# Nanobody variants against a bacterial ribosomal subunit interface protein

The target is a bacterial ribosomal subunit interface protein: MDIRIQSLKFNADQKLIDFIEKKLSKLSRYYDEIQRVEVVLSLLPDHENKNVRIRVDMPGNDLVVERHSIKFEDALVDCADVLKDILVKYKEKRKEI

The starting nanobody, numbered sequentially along its chain: QVQLQESGGGLVQAGGSLRLSCTTSGRTSSDYDLSWFRQAPGEEREFVGAINLELGSTYYADSVKGRFTISRDNAKNTFYLQMNSLKTEDTAVYYCAAAKFHMFGLDVGYDYWGQGTQVTVSS

Folding the sequences together gives this model.
């Protein structure tokens, strides 16, 4: 599973990058056909401006999740929780087909 | 709690345009996303596009990018799907759906669905 992380117009520190990779590496446990995970880190105007957008590439489908928070780590955890829930449900739907 | 109602479907010639509306009853927070899906007879439900209500960002399936536009009217709790340059392949029942977490692309995990509106594109 290929994880790509980019930050728009700022430099993310290595501790944040390591945190993201550690959290998202677990997604393959929920759905084993994930080809790529793309993470875009950005800063929004105003408060709670740490934005995380994640695209999960799968055969025939893409899943995109986006959250923002005061900290990137909090936004990432929220995204990972949603991705876990959706990937589990998607796997179950495919079994019924 | 939240009810969704699509409208604006109908018959249109290929190359024409049509605007669908999705009206929400009850209040949605800015944490909700609204998505459009469509389903042709004998096909699986297909993602069309979505809007993040908090950020206003939009996302579209490749098959409709550049032809379809999602917009909203906050005063009326209404969301629009503007469909231009329609093709016969766009014939389907169109659904709006809402989820409380910002996600797009799959038809899984949506909390609320509309009843659908038929769009028929004739050649």
């Amino acid at each position: 599973m290929d994880i790509r992380i980019q930050s728009l117009k700022f430099n993310a520190d290595q501790k944040l990058i390591d945190f993201i990779e550690k959290k998202l590496s677990k997604l393959s446990r929920y759905y084993d056909e994930i080809q790529r995970v793309e993470v875009v880190l950005s800063l929004l105007p105003d408060h709670e401006n740490k934005n995380v957008r994640i695209r999960v590439d799968m055969p025939g489908n893409d899943l995109v999740v986006e959250r923002h928070s005061i900290k990137f780590e909090d936004a990432l955890v929220d995204c990972a929780d949603v991705l876990k829930d959706i990937l589990v449900k998607y796997k179950e739907k495919r079994k019924e087909i | 709690q939240v009810q969704l109602q699509e409208s604006g479907g109908g018959l249109v010639q290929a190359g024409g345009s049509l605007r669908l509306s999705c009206t929400t009853s009850g209040r949605t927070s800015s944490d909700y996303d609204l998505s459009w899906f469509r389903q042709a007879p004998g096909e699986e439900r297909e993602f069309v596009g979505a809007i993040n209500l908090e950020l206003g960002s939009t996302y579209y399936a490749d098959s409709v990018k550049g032809r379809f536009t999602i917009s909203r009217d906050n005063a009326k709790n209404t969301f629009y799907l503007q469909m231009n340059s329609l093709k016969t392949e766009d014939t389907a029942v169109y659904y709006c759906a809402a989820a409380k977490f910002h996600m797009f692309g799959l038809d899984v995990g949506y909390d609320y669905w509309g009843q659908g509106t038929q769009v028929t594109v004739s050649s």

All structures and changes in binding here are predictions, not measurements.

1. Lysine in place of the binder's Leu55 makes predicted binding far weaker. This CDR2 leucine rests against the target's Leu44 and Glu66, whereas the lysine variant cannot be placed reliably. A charge probably suits the nonpolar Leu44 poorly, even with a glutamate nearby.

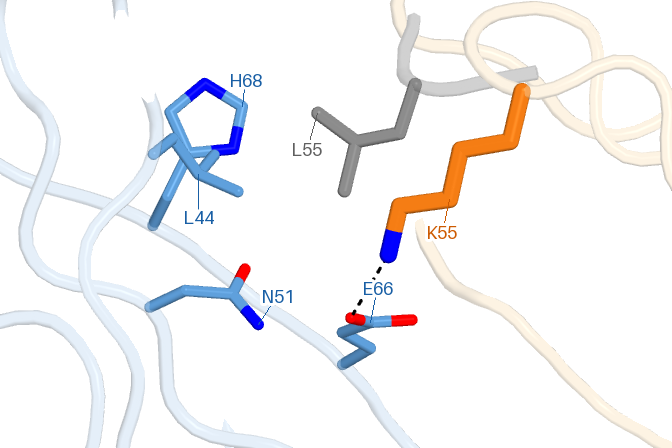
Lysine (orange) replaces Leu55 (gray), with target Leu44, Asn51, Glu66 and His68 in blue. Each close-up shows one of several predicted models, with close polar atoms joined by dashes; some don't hold up in repeat predictions, and the text doesn't count them.

2. Tyrosine in place of Gly105 with isoleucine in place of Asp107, both in CDR3, appears detrimental to modelled binding. Gly105 grazes the target's Asp62, and Asp107 forms a salt bridge with target Lys93, which isoleucine cannot do. The variant's pose is uncertain, and either edit could be responsible.

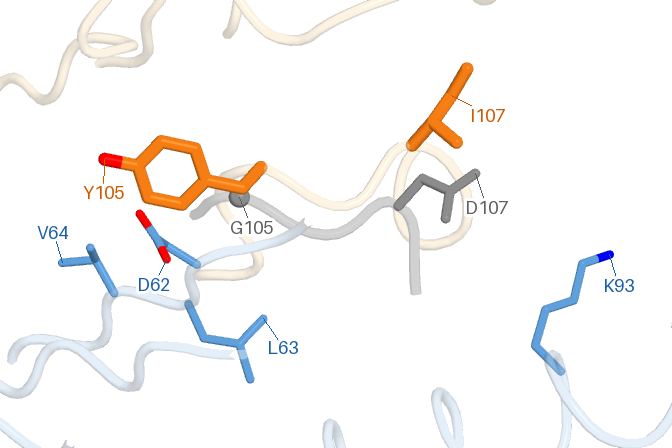
Tyrosine replaces Gly105 and isoleucine replaces Asp107, near target Asp62 and Lys93.

3. This round puts tyrosine in place of both Asn52 in CDR2 and Leu106 in CDR3, and predicted affinity falls sharply. Asn52 only brushes target Glu66, while Leu106 nestles among target Met58, Asn61, Leu63 and Tyr90. A ring may crowd that pocket, but no dependable pose emerges and the edits cannot be separated.

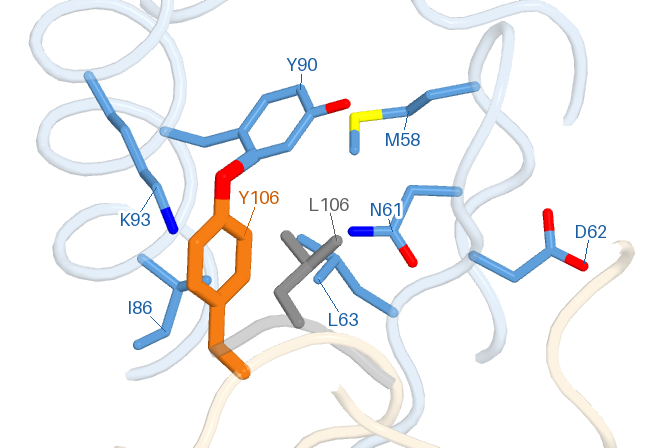
Tyrosine replaces Leu106 among target Met58, Asn61, Leu63 and Tyr90.

4. With tyrosine in place of Phe101 in CDR3, the binder is expected to bind much as before. Either ring lies against target Val82, which the binder's Met103 now also reaches. The hydroxyl seems to add little, and the starting design remains the reference.

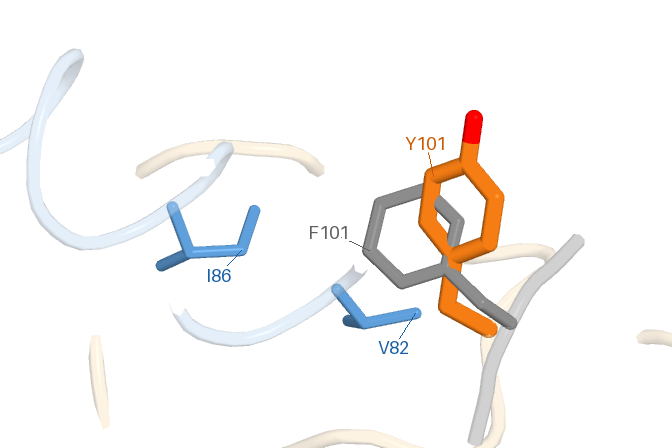
Tyrosine replaces Phe101 near target Val82 and Ile86.

5. Next comes glycine in place of His102 with phenylalanine in place of Met103, giving a binder predicted to be about as tight as the reference. Position 102 loses its backbone hydrogen bond to target Glu66. Position 103 leaves target Ile86 for Val64, taking over the backbone bond made there by the binder's Phe104. These CDR3 changes may offset each other, and neither is kept.

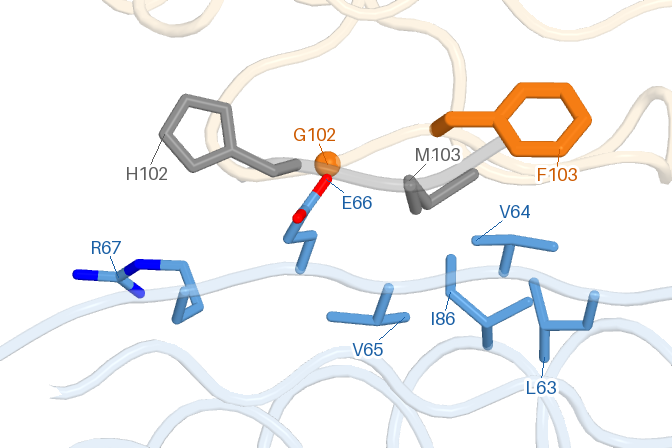
Glycine replaces His102 and phenylalanine replaces Met103, near target Val64, Glu66 and Ile86.

6. Leucine in place of Asp31 with arginine in place of Tyr32 makes predicted binding stronger, and this variant becomes the reference. Neither CDR1 position holds a lasting contact with the target before or after, so the contacts do not explain the gain, and neither edit can be credited alone.

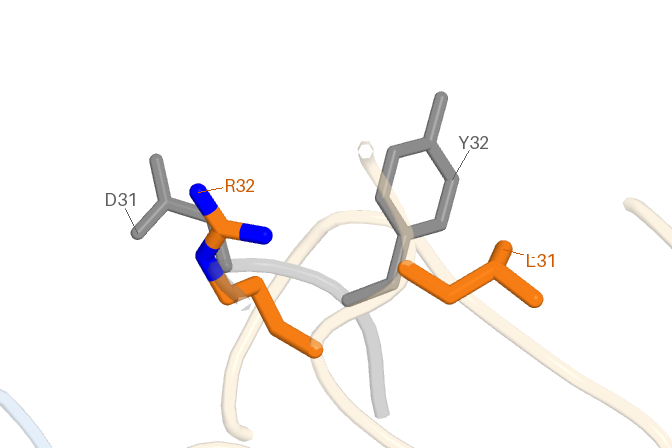
Leucine replaces Asp31 and arginine replaces Tyr32, with no target residue close enough to show.

7. Serine in place of Asp33 appears highly beneficial to computed binding and is carried forward. Neither side chain engages the target steadily, though the binder's Val108 shifts from target Lys93 to Ile86. Removing a negative charge from CDR1 may let the neighbouring CDR3 settle better, but that is an inference.

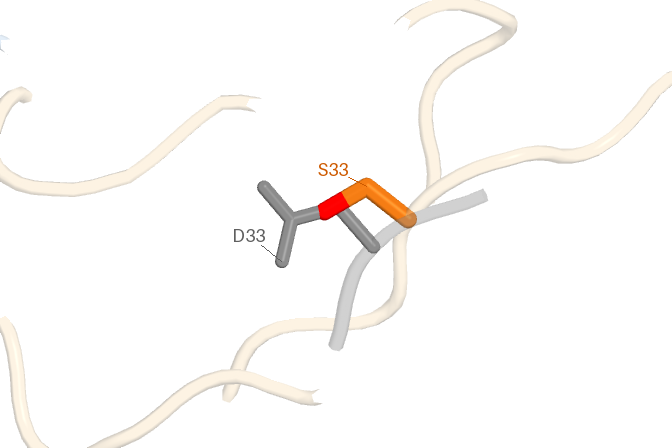
Serine replaces Asp33, with no target residue close enough to show.

8. Lysine goes in place of Gly105, and predicted affinity drops steeply. The glycine skims target Asp62, so one might anticipate a salt bridge from lysine. The variant has no trustworthy pose, however, and the cause of the loss stays open.

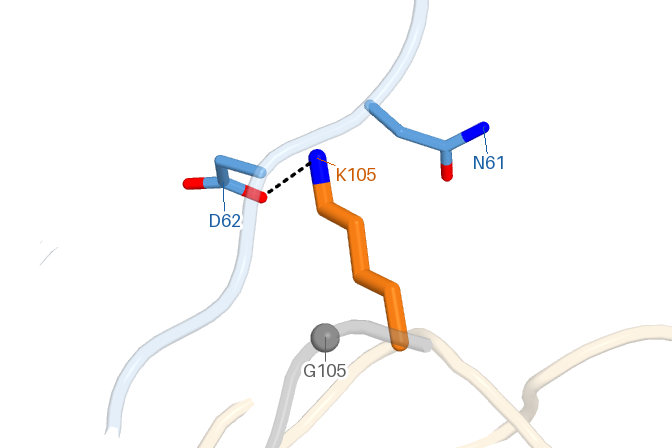
Lysine replaces Gly105 near target Asn61 and Asp62.

9. With valine in place of Phe101, the binder is expected to bind far less avidly. In the current reference the ring lies between strand and helix, against target Val65, Arg67, Asp78, Cys79 and Val82. Valine reaches only Val82 and is probably too small for the site. New CDR2 contacts with target Glu66 and Arg67 do not compensate.

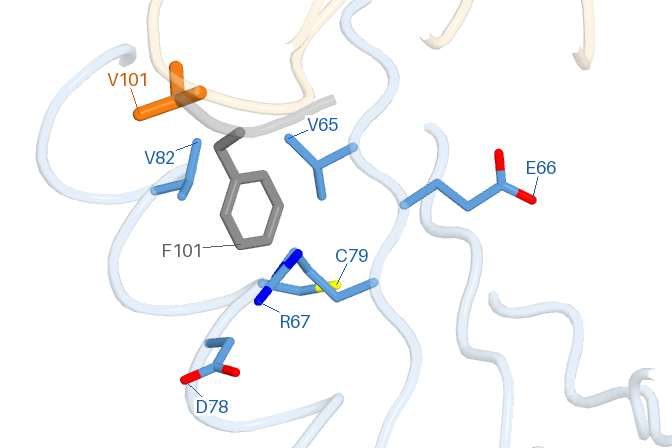
Valine replaces Phe101 among target Val65, Arg67, Asp78, Cys79 and Val82.

10. Here the edit is alanine in place of Gly105, and the modelled binder is much looser than the reference. Alanine makes only glancing contact with target Asp62 and Leu63, while the binder's Val108 slips from target Ile86 back to Lys93. Such a large cost for a methyl group may reflect a change in how the loop sits.

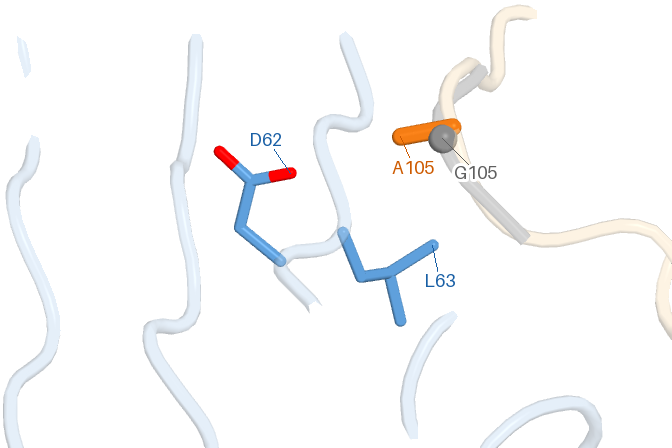
Alanine replaces Gly105 beside target Asp62 and Leu63.

11. Serine in place of Phe104 in CDR3 makes predicted binding far weaker. The backbone hydrogen bond to target Val64 survives, but the ring's contact with that valine is gone. Backbone pairing alone seems insufficient here without nonpolar cover over the strand.

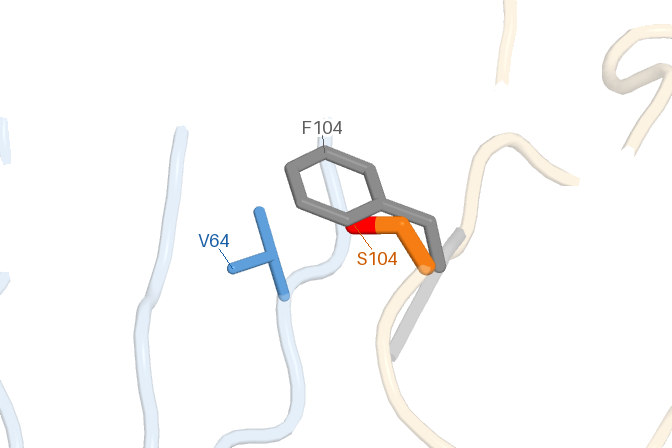
Serine replaces Phe104 beside target Val64.

12. Glycine in place of His102, now on its own, appears severely detrimental to modelled binding. The backbone bond to target Glu66 remains, but Glu66 loses both the histidine's packing and a hydrogen bond from the binder's Asn52. A side chain seems useful here, although round 5 tolerates glycine alongside Phe103 and the original CDR1.

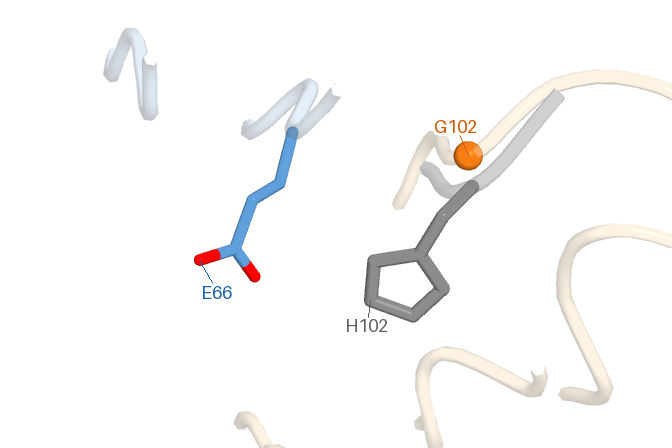
Glycine replaces His102 beside target Glu66.

13. This round has lysine in place of Phe101, and computed affinity is greatly worsened. Of the ring's partners, lysine keeps only target Val82. It gains a salt bridge to target Asp85 but comes close to the like-charged Lys89. As with valine, the lost aromatic packing is the likely cost.

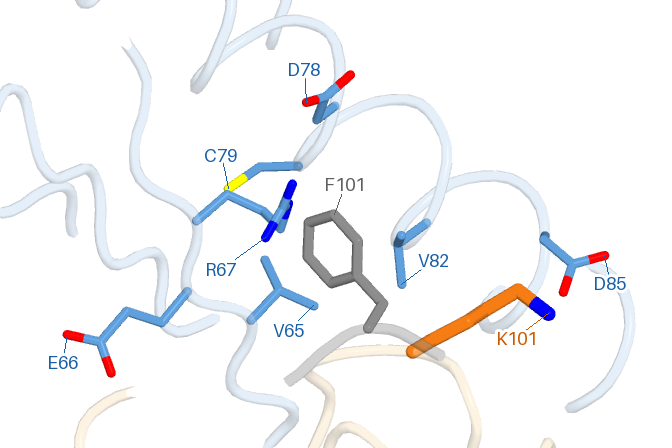
Lysine replaces Phe101 near target Val65, Arg67, Val82 and Asp85.

14. With methionine in place of His102, the binder is predicted to bind more avidly, and it becomes the reference. Methionine keeps both the backbone hydrogen bond and the side-chain contact with target Glu66. Its flexible chain may fit the glutamate's carbon stem better, though the unchanged contacts do not establish this.

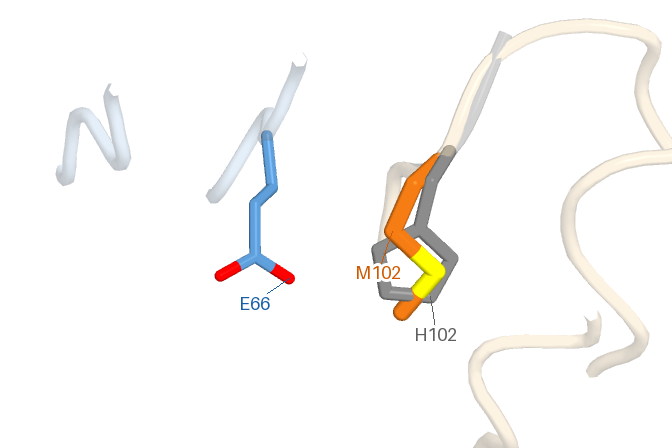
Methionine replaces His102 beside target Glu66.

15. The next edit is aspartate in place of Glu54 in CDR2, giving a modelled binder about as tight as the reference. The shorter acid gives up the hydrogen bond to target His68 and merely brushes it, which suggests that bond contributes little. Glu54 stays.

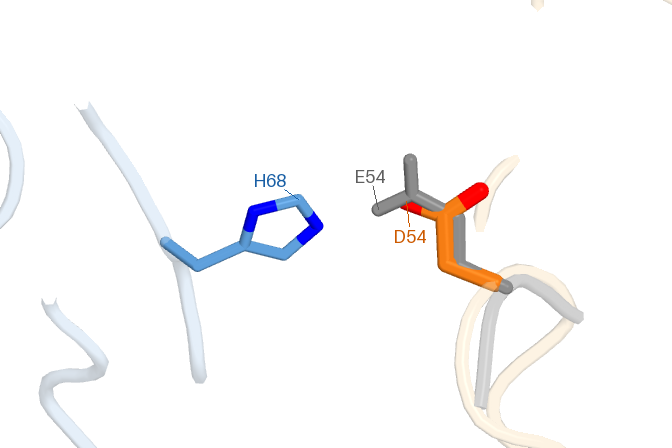
Aspartate replaces Glu54 near target His68.

16. Histidine in place of Asn52 makes no real difference to predicted binding. Asparagine's hydrogen bond to target Glu66 gives way to a faint touch, so this CDR2 bond also looks dispensable. The reference keeps Asn52.

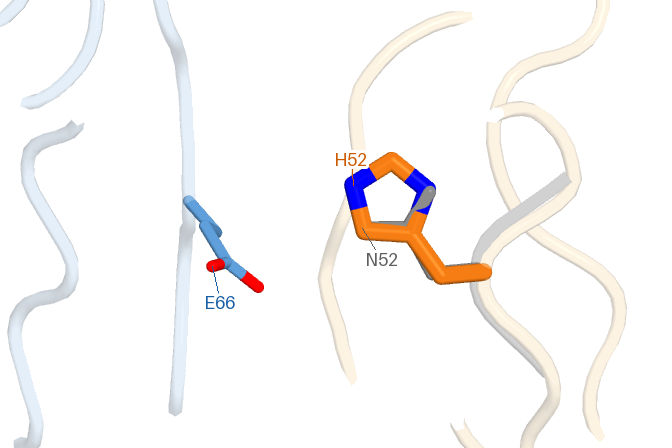
Histidine replaces Asn52 near target Glu66.

17. Arginine in place of Gly105 appears inconsequential for computed binding and is not retained. Unlike glycine, arginine lies along target Asp62 and Val64 and forms a salt bridge with Asp62, while the binder's Leu106 loses target Met58. The new contacts may repay the cost of disturbing the loop. Why lysine fares so much worse is unclear, though its reference lacks Met102.

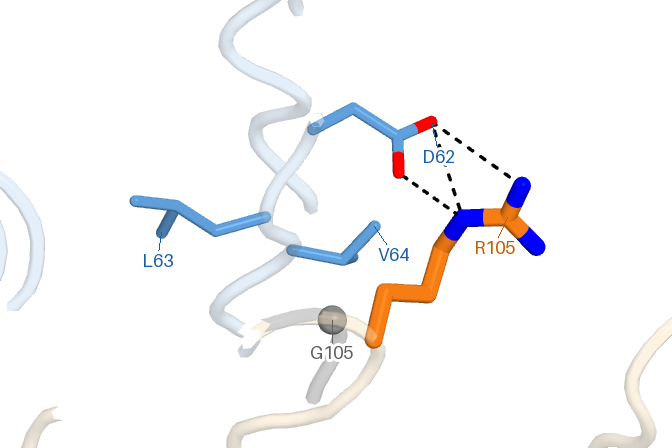
Arginine replaces Gly105 beside target Asp62, Leu63 and Val64.

18. Arginine goes in place of Met103, and predicted affinity is roughly maintained. Like methionine, it leans on target Ile86, presumably through its long carbon chain. The binder's Tyr59 gains a hydrogen bond to target Arg53, while its Val108 loses Ile86. The reference is unchanged.

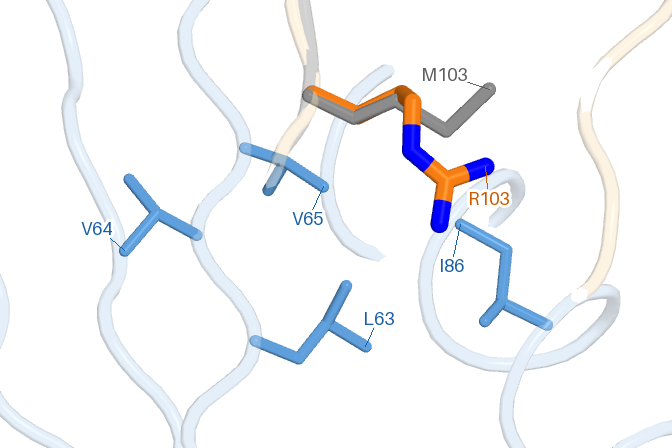
Arginine replaces Met103 near target Leu63, Val64, Val65 and Ile86.

The best design overall is that of round 14, carrying Leu31, Arg32, Ser33 and Met102. Its interface is confidently modelled, and it is predicted to bind far better than the start: QVQLQESGGGLVQAGGSLRLSCTTSGRTSSLRSLSWFRQAPGEEREFVGAINLELGSTYYADSVKGRFTISRDNAKNTFYLQMNSLKTEDTAVYYCAAAKFMMFGLDVGYDYWGQGTQVTVSS

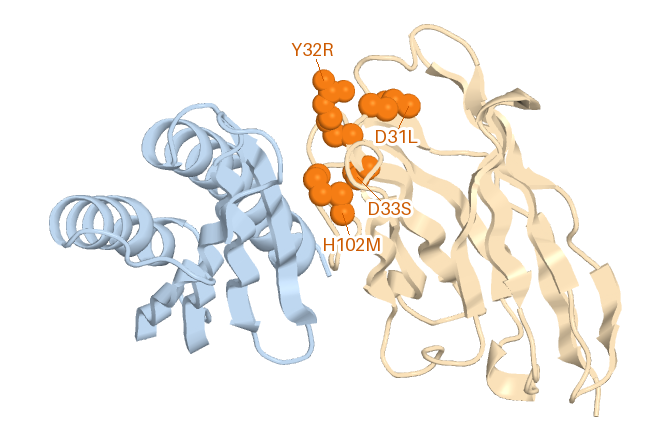
The final complex shows the target in pale blue and the binder in pale orange, with side chains that differ from the start as orange spheres.

The predictions favor a largely nonpolar CDR3 that pairs its backbone with the target strand at Val64 and Glu66 and reaches the adjacent helix. On the binder, that means an aromatic ring at 101, methionine over histidine at 102, a long side chain at 103, phenylalanine at 104 and glycine at 105, where arginine is also tolerated. The best design keeps Leu106 and Val108 against target Tyr90 and Asp107 paired with target Lys93, although none is varied alone. In CDR2 the predictions favor Leu55 beside target Leu44, while the hydrogen bonds from positions 52 and 54 seem optional. In CDR1 they favor serine over aspartate at 33, along with the Leu31 and Arg32 pair, apparently through indirect effects.

They argue against lysine at binder positions 55, 101 or 105, alanine at 105, and shrinking the side chain at 101, 102 or 104 on its own.